# Swapping side chains in a nanobody against a DUF2513 protein

The target is a DUF2513 domain-containing protein from the Bacillus subtilis group.

Target sequence: MQRDMDLIRKLLIGIVDRDFSSIYNEYSREVIDYHMDLLEQEGYIEYTFKTKSGSTIKGLTWKGHDFLEVIKKDTFWEKIKPELKKHTIPLSFEIIVPFIKEIIARQFSQEK

Starting nanobody, numbered sequentially along the chain: EVQLVESGGGLVQAGGSLRLSCVASGITVSDNALAWYRQPPGNERDWVATIYATITIYADSVKGRFTVSRDNAKNTLYLQMNSLEPEDTATYYCWDQFGKIWGQGTLVTVSS

Folding the sequences together gives this model.
Amino acid sequence: MQRDMDLIRKLLIGIVDRDFSSIYNEYSREVIDYHMDLLEQEGYIEYTFKTKSGSTIKGLTWKGHDFLEVIKKDTFWEKIKPELKKHTIPLSFEIIVPFIKEIIARQFSQEK
Amino acid sequence: EVQLVESGGGLVQAGGSLRLSCVASGITVSDNALAWYRQPPGNERDWVATIYATITIYADSVKGRFTVSRDNAKNTLYLQMNSLEPEDTATYYCWDQFGKIWGQGTLVTVSS
């Protein structure tokens, strides 16, 4: 299953807002679960408990909040998303967040 | 209507410190991506620092010496400049990334 960075972003926002309604309408449970597992694996989210029959999300970790901060604003996201697809950047915090910050900085350094 | 008004520029000796202010109207500083640029005499405008949500980003030339911050109650962006060097001599501008609005600038002169 290929990762979807729009879904990653929507999941982080949805956890903060406590609202997954649009996500459930757009994505299958299988796709959502795959991306939630990626987020947990990379340390962006934390569960209170996670079992075969159900789970309760505790929230975003500090890494999750910092990651959301760099991808949250739509105008920057439209510049970030193509670069993430082009370069196949690992989802790990120590790699993807500095890469995104560089993309944001490039927008400012190119302004004259 | 968006307006950005810089102040706090002046003459300072090398090694000194100065704090610039950018008072905003027509936007809320906490909701926007705001930046400082500088234009050295006879040169192009260069990016200095950006504040966006809780994220701060700095050009390599000022990293560790300059700090960008904001005061939401005063709707004001700040640039704290420490360990100033003659190469920091420039007109400093405030920039609103989303509105594409420049301030009028404040002159900083660093004497050796």

All structures and binding outcomes here are computed predictions, not measurements.

## Y52H and F98L

The first mutant replaces two aromatic residues of the binder. Y52 in CDR2 and F98 in CDR3 both lie against target K73 and F76, and Y52 also hydrogen-bonds to the K73 backbone.

Predicted binding is greatly reduced, and the starting design stays. The mutant has no reliable placement on the target. Smaller side chains may cover F76 less well, but the effects of the two swaps cannot be separated.

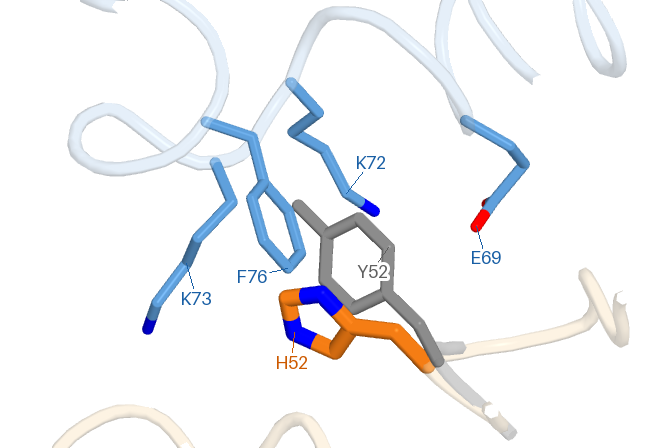
Y52H near target E69, K72, K73 and F76, laid onto the earlier pose, with the old side chain gray, the new one orange and target residues blue. Dashes in these pictures mark polar contacts in a single prediction; some don't hold up in repeat predictions, and the text doesn't count them.

## T54Q and W95N

Binder T54 in CDR2 only grazes target E69, whereas W95 in CDR3 rests against target F108 and E111.

The pair is predicted to be strongly deleterious and is dropped. No convincing complex forms in the model. Trading a broad indole ring for a small polar amide beside F108 is a plausible cause, though T54Q may contribute.

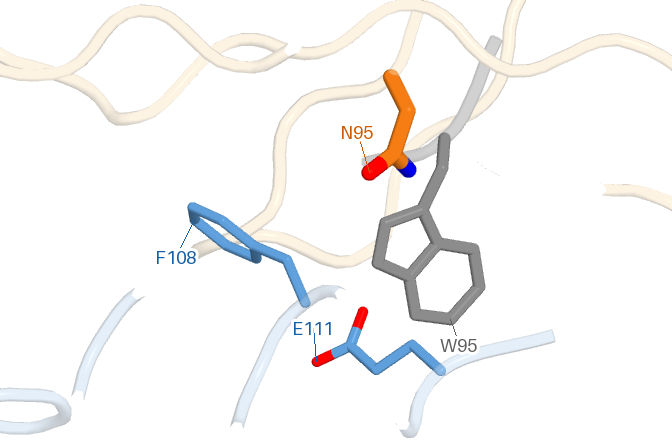
W95N beside target F108 and E111.

## I57T

In CDR2, binder I57 meets the nonpolar side chains of target I104 and A105. Threonine keeps its branched shape but is shorter and carries a hydroxyl.

Predicted binding is reduced, so isoleucine stays. The mutant's position on the target is uncertain. A likely explanation is that the hydroxyl gives up water to sit on this greasy patch and finds no partner in return.

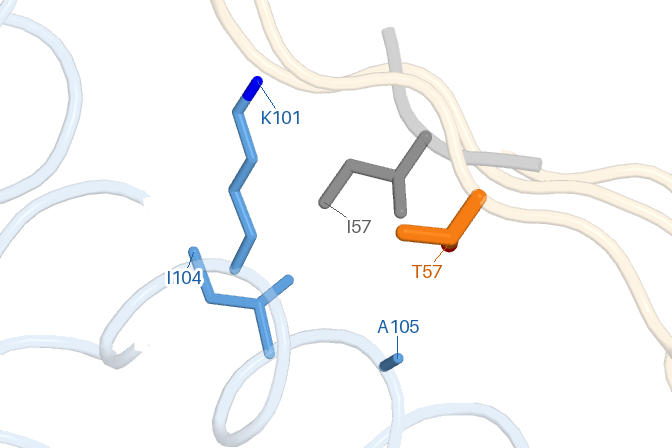
I57T with target K101, I104 and A105.

## Y52L and F98N

This mutant revisits the binder's two rings at target K73 and F76, putting an aliphatic side chain at 52 and a polar one at 98.

The combination is predicted to be deleterious and is set aside. Again the model cannot place the binder with confidence. Both attempts to replace these rings together suggest that at least one matters, without revealing which.

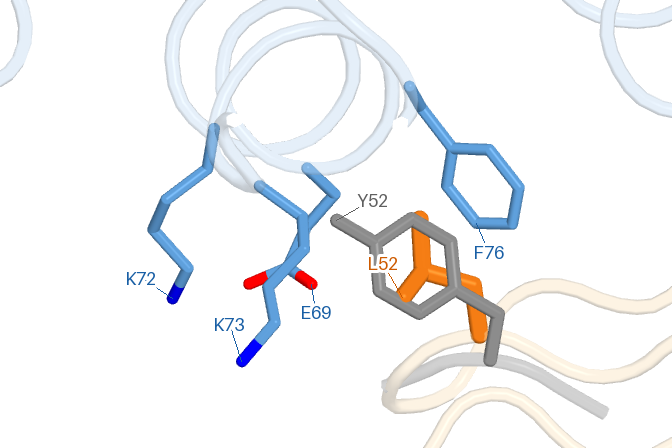
Y52L laid onto the earlier pose, near target E69, K72, K73 and F76.

## T54N

Here binder T54, which only brushes target E69, changes alone to asparagine.

Predicted binding is essentially unchanged, and the swap is not kept. N54 does form a hydrogen bond to target D66. At an exposed edge, such a bond may merely replace those that both groups already make with water.

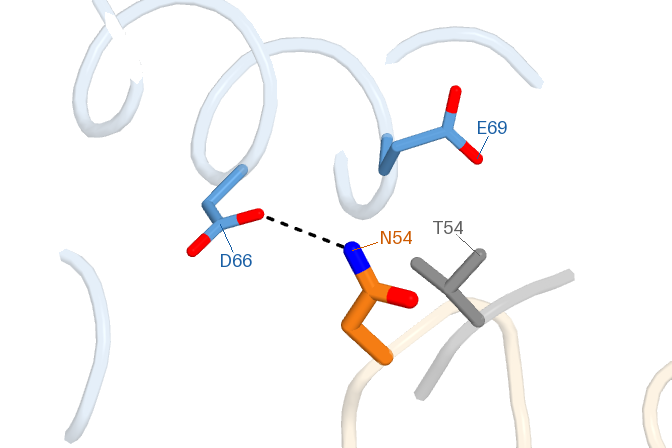
T54N beside target D66 and E69.

## T50Y and F98L

Binder T50 in CDR2 touches target F108 and becomes a much larger tyrosine. F98, lying on target K73 and F76, becomes leucine.

Predicted binding is sharply reduced, with no dependable pose, and the starting design remains the best design so far. Tyrosine may crowd F108. However, F98L also appeared in the first mutant and could be responsible for part or all of the loss.

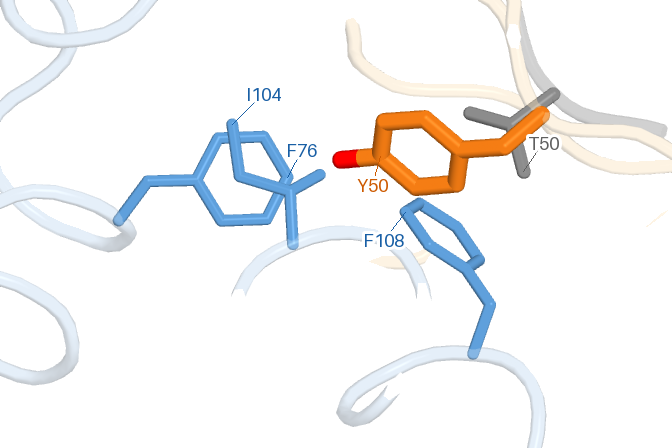
T50Y laid onto the earlier pose, among target F76, I104 and F108.

## Y52F and I57F

Binder Y52 loses its hydroxyl at the site formed by target K73 and F76. Binder I57, next to target I104 and A105, becomes aromatic.

The mutant is predicted to be about neutral and is not adopted. Its pose, however, is different: F52 now meets target F20 and I32, while F57 meets target I15, F20 and the target's own I57. Because the binder has moved, this outcome says little about whether the original site accepts either swap.

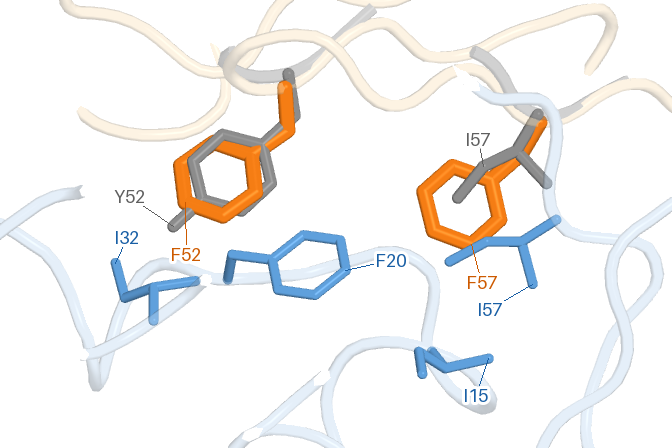
I57F and Y52F with target I15, F20, I32 and I57, the old binder laid onto the new pose.

## T50G

Glycine removes the side chain with which binder T50 contacts target F108.

Predicted binding is roughly unchanged, so threonine is retained. G50 hardly reaches F108, and other contacts shift. Binder A33 picks up F108, and Y52 gains target V70 and I104. Meanwhile, binder W95 leaves F108, R45 loses its backbone hydrogen bond to target K112, and D46 loses its salt bridge to that lysine. These gains and losses may cancel.

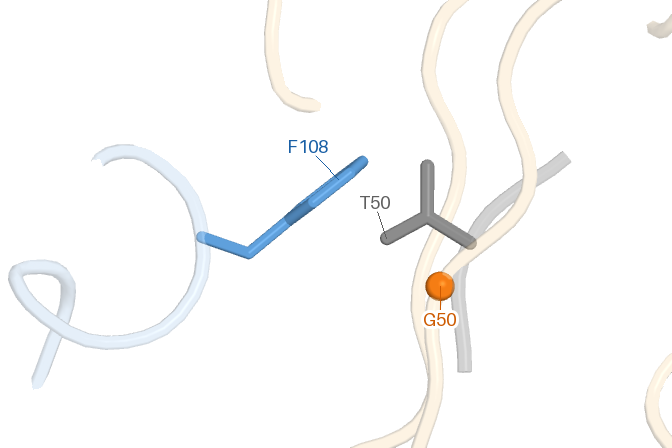
T50G next to target F108.

## T50V and Q97W

Valine replaces the hydroxyl of binder T50 with a methyl group beside target F108. In CDR3, tryptophan replaces Q97, which touches target F76 and F108.

Predicted binding is improved, and this mutant becomes the best design so far. V50 still contacts F108, while W97 keeps both phenylalanines and extends to target K79 and Q107. Binder Y52 now lies against target V70 and hydrogen-bonds to its backbone. Binder R45 gains a hydrogen bond to the target K112 backbone, and A33 loses touch with F76.

Both swaps put more nonpolar surface against the target's aromatic rings, which probably helps. Neither is tested alone, so the credit belongs to the pair.

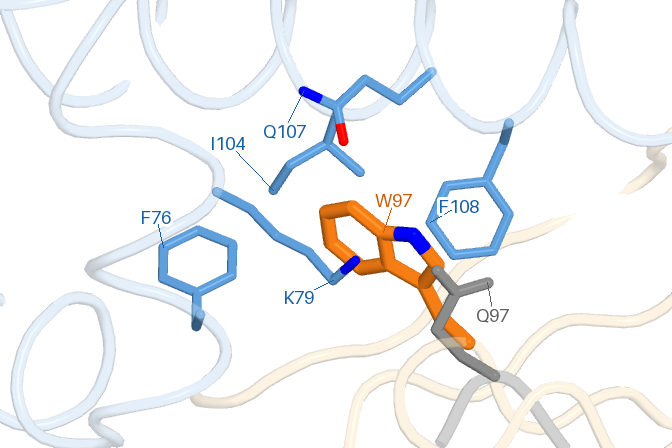
Q97W among target F76, K79, I104, Q107 and F108.

## I57V

In the design carrying V50 and W97, binder I57 contacts target K101 and I104. Valine shortens it by one carbon.

This swap is predicted to be beneficial and is carried forward. V57 keeps those neighbours and also touches target A105, perhaps because a smaller side chain lets the binder settle closer to the helix. Threonine is about the same size but fared poorly in the starting design, suggesting that nonpolar character matters too.

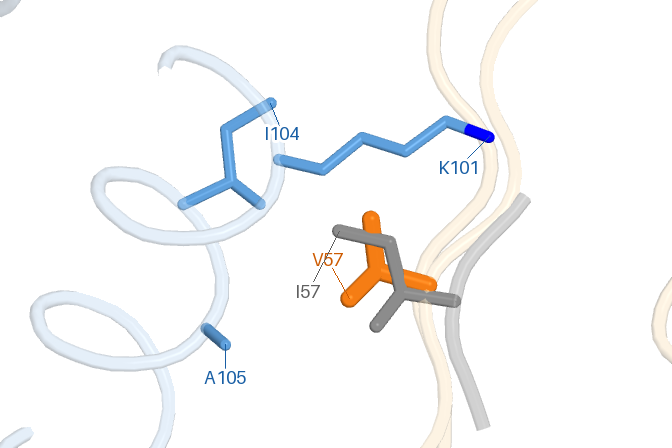
I57V with target K101, I104 and A105.

## I55L

Binder I55 in CDR2 now sits against target V70, K101 and I104. Leucine has the same atoms, with the branch one carbon farther from the backbone.

Predicted binding is improved, and L55 joins the best design so far. It retains V70 and K101 but no longer touches I104. The contacts do not explain the gain, though leucine's shape may fit with less strain.

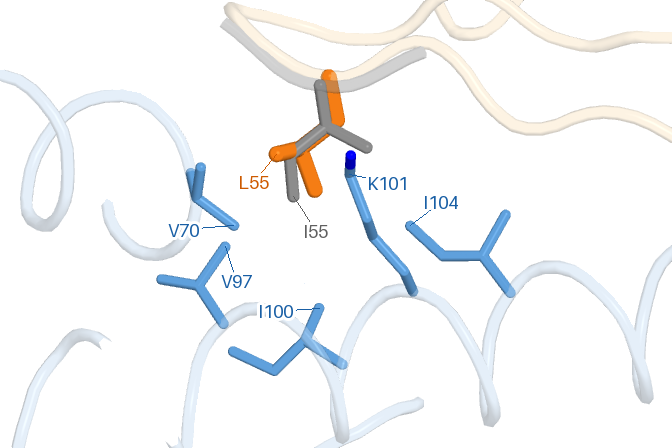
I55L near target V70, V97, I100, K101 and I104.

## S30E

Binder S30 in CDR1 has no persistent contact with the target. Glutamate adds length and a negative charge.

The change is predicted to be neutral and is left out. E30 finds no lasting partner either, so its charge probably stays in solvent.

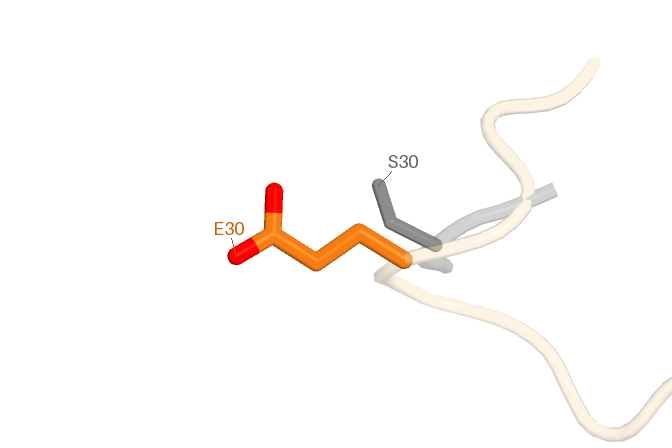
S30E, with no target residue close enough to be drawn.

## Y52N and L55N

Two CDR2 residues become asparagine. Binder Y52 lies on target V70 and F76 and hydrogen-bonds to the V70 backbone, while L55 touches target V70 and K101.

Predicted binding is heavily reduced, and both swaps are discarded. No trustworthy pose emerges. Small amides are probably poor cover for this largely nonpolar surface, although each swap's share is unknown.

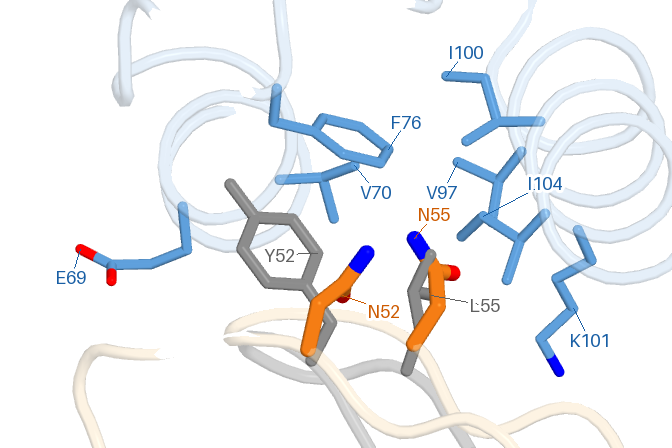
Y52N and L55N laid onto the earlier pose, near target E69, V70, F76, V97, I100, K101 and I104.

## L55M

Methionine puts a longer, unbranched chain where binder L55 meets target V70 and K101.

The swap is predicted to be deleterious, and leucine stays. M55 keeps both neighbours and adds target F76, I100 and I104. Yet binder Y52 loses its hydrogen bond to the V70 backbone, and F98 loses contact with target T75. The longer chain may nudge neighbouring residues out of place, so touching more of the target need not help.

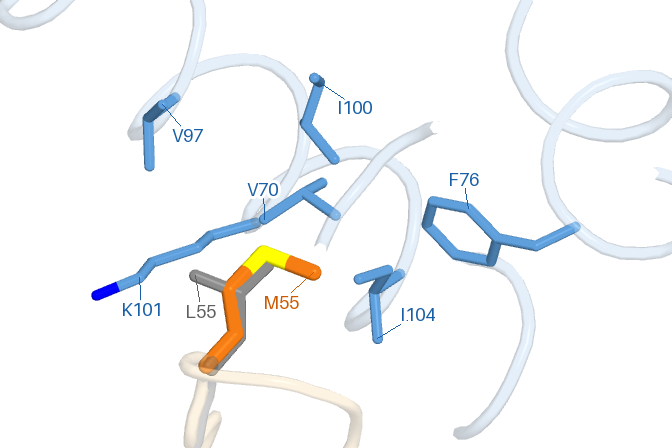
L55M among target V70, F76, V97, I100, K101 and I104.

## L55T

Binder L55, against target V70 and K101, now becomes the shorter, more polar threonine.

Predicted binding is reduced by a wide margin, and the mutant is dropped. The model gives it no secure placement. With only one residue changed, this is firmer evidence that position 55 needs a nonpolar side chain of sufficient reach.

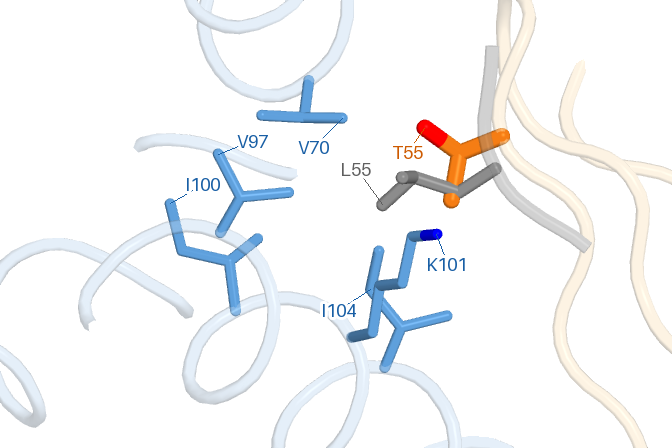
L55T near target V70, V97, I100, K101 and I104.

## V50L

Leucine adds a carbon to binder V50, which rests on target F108.

Predicted binding is reduced, so valine is kept. L50 reaches target I104 as well as F108, but framework residue W47 of the binder loses contact with target S109. Space here seems limited: glycine was tolerated in the starting design, whereas leucine may push the helix slightly away.

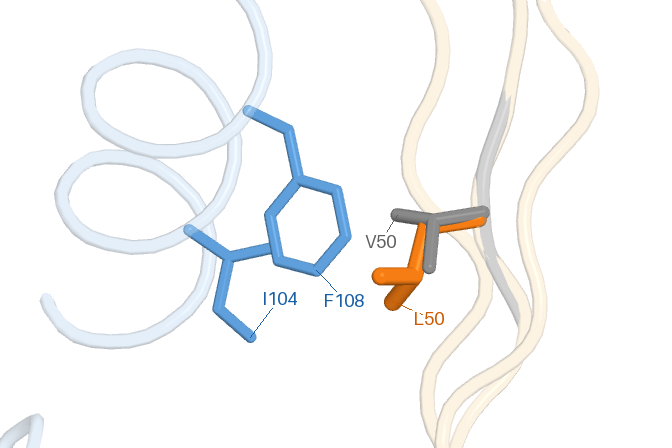
V50L beside target I104 and F108.

## V57M

Binder V57 touches target K101, I104 and A105. Methionine is also nonpolar, but longer and more flexible.

This mutant is predicted to be deleterious and is not kept. M57 holds on to K101 and I104 but misses A105, as isoleucine did just before the valine swap. That pattern suggests a shallow site suited to a compact side chain.

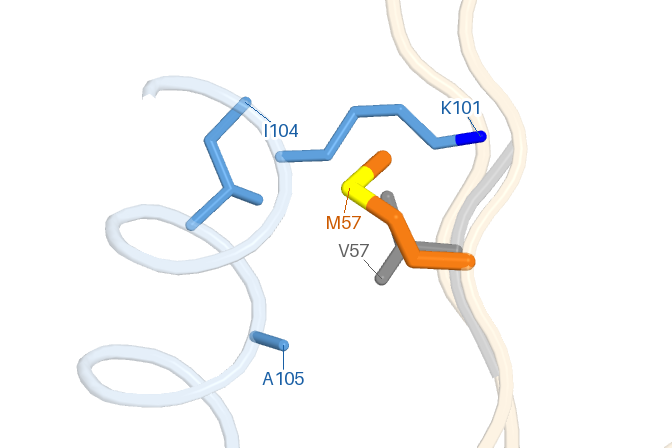
V57M with target K101, I104 and A105.

## The final design

The best design overall carries T50V, I55L, I57V and Q97W. Its predicted binding is greatly improved over the start, and the modelled interface is moderately confident.

Final sequence: EVQLVESGGGLVQAGGSLRLSCVASGITVSDNALAWYRQPPGNERDWVAVIYATLTVYADSVKGRFTVSRDNAKNTLYLQMNSLEPEDTATYYCWDWFGKIWGQGTLVTVSS

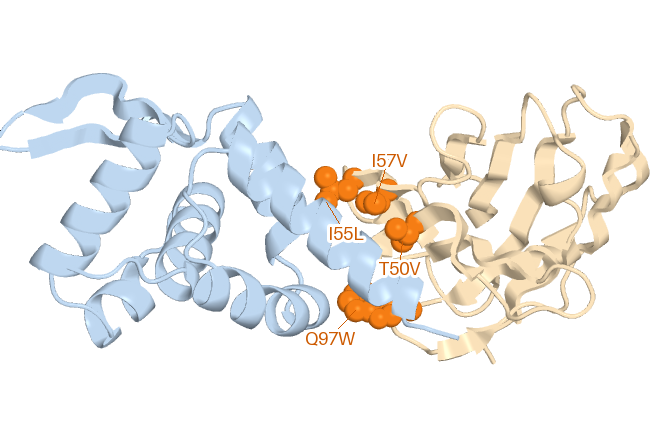
The whole final complex, with the target pale blue, the binder pale orange and side chains that differ from the start as orange spheres.

## What this target wants from a binder

The predictions favor nonpolar cover for a mostly helical surface around target V70, F76, I104 and F108. Binder A35, Y37, W47, V50, W95 and W97 surround F108, and W97 also spans to F76 and K79. Small valine at 50 with large tryptophan at 97 is the favored pairing.

In CDR2, the predictions favor closely fitted aliphatic residues: leucine at 55 against target V70 and K101, and valine at 57 against K101, I104 and A105. The aromatic Y52, W95 and F98 look worth keeping, though they were only changed in pairs. Framework residues supply polar contacts, with Y37 hydrogen-bonding to the target F108 backbone and E44, R45 and D46 engaging K112, but these positions were never varied.

The predictions argue against threonine or methionine at 55 and 57, and against leucine at 50. Polar swaps at the margins, T54N and S30E, bring no predicted benefit. On this surface, a well-fitted side chain appears to matter more than one that reaches additional neighbours.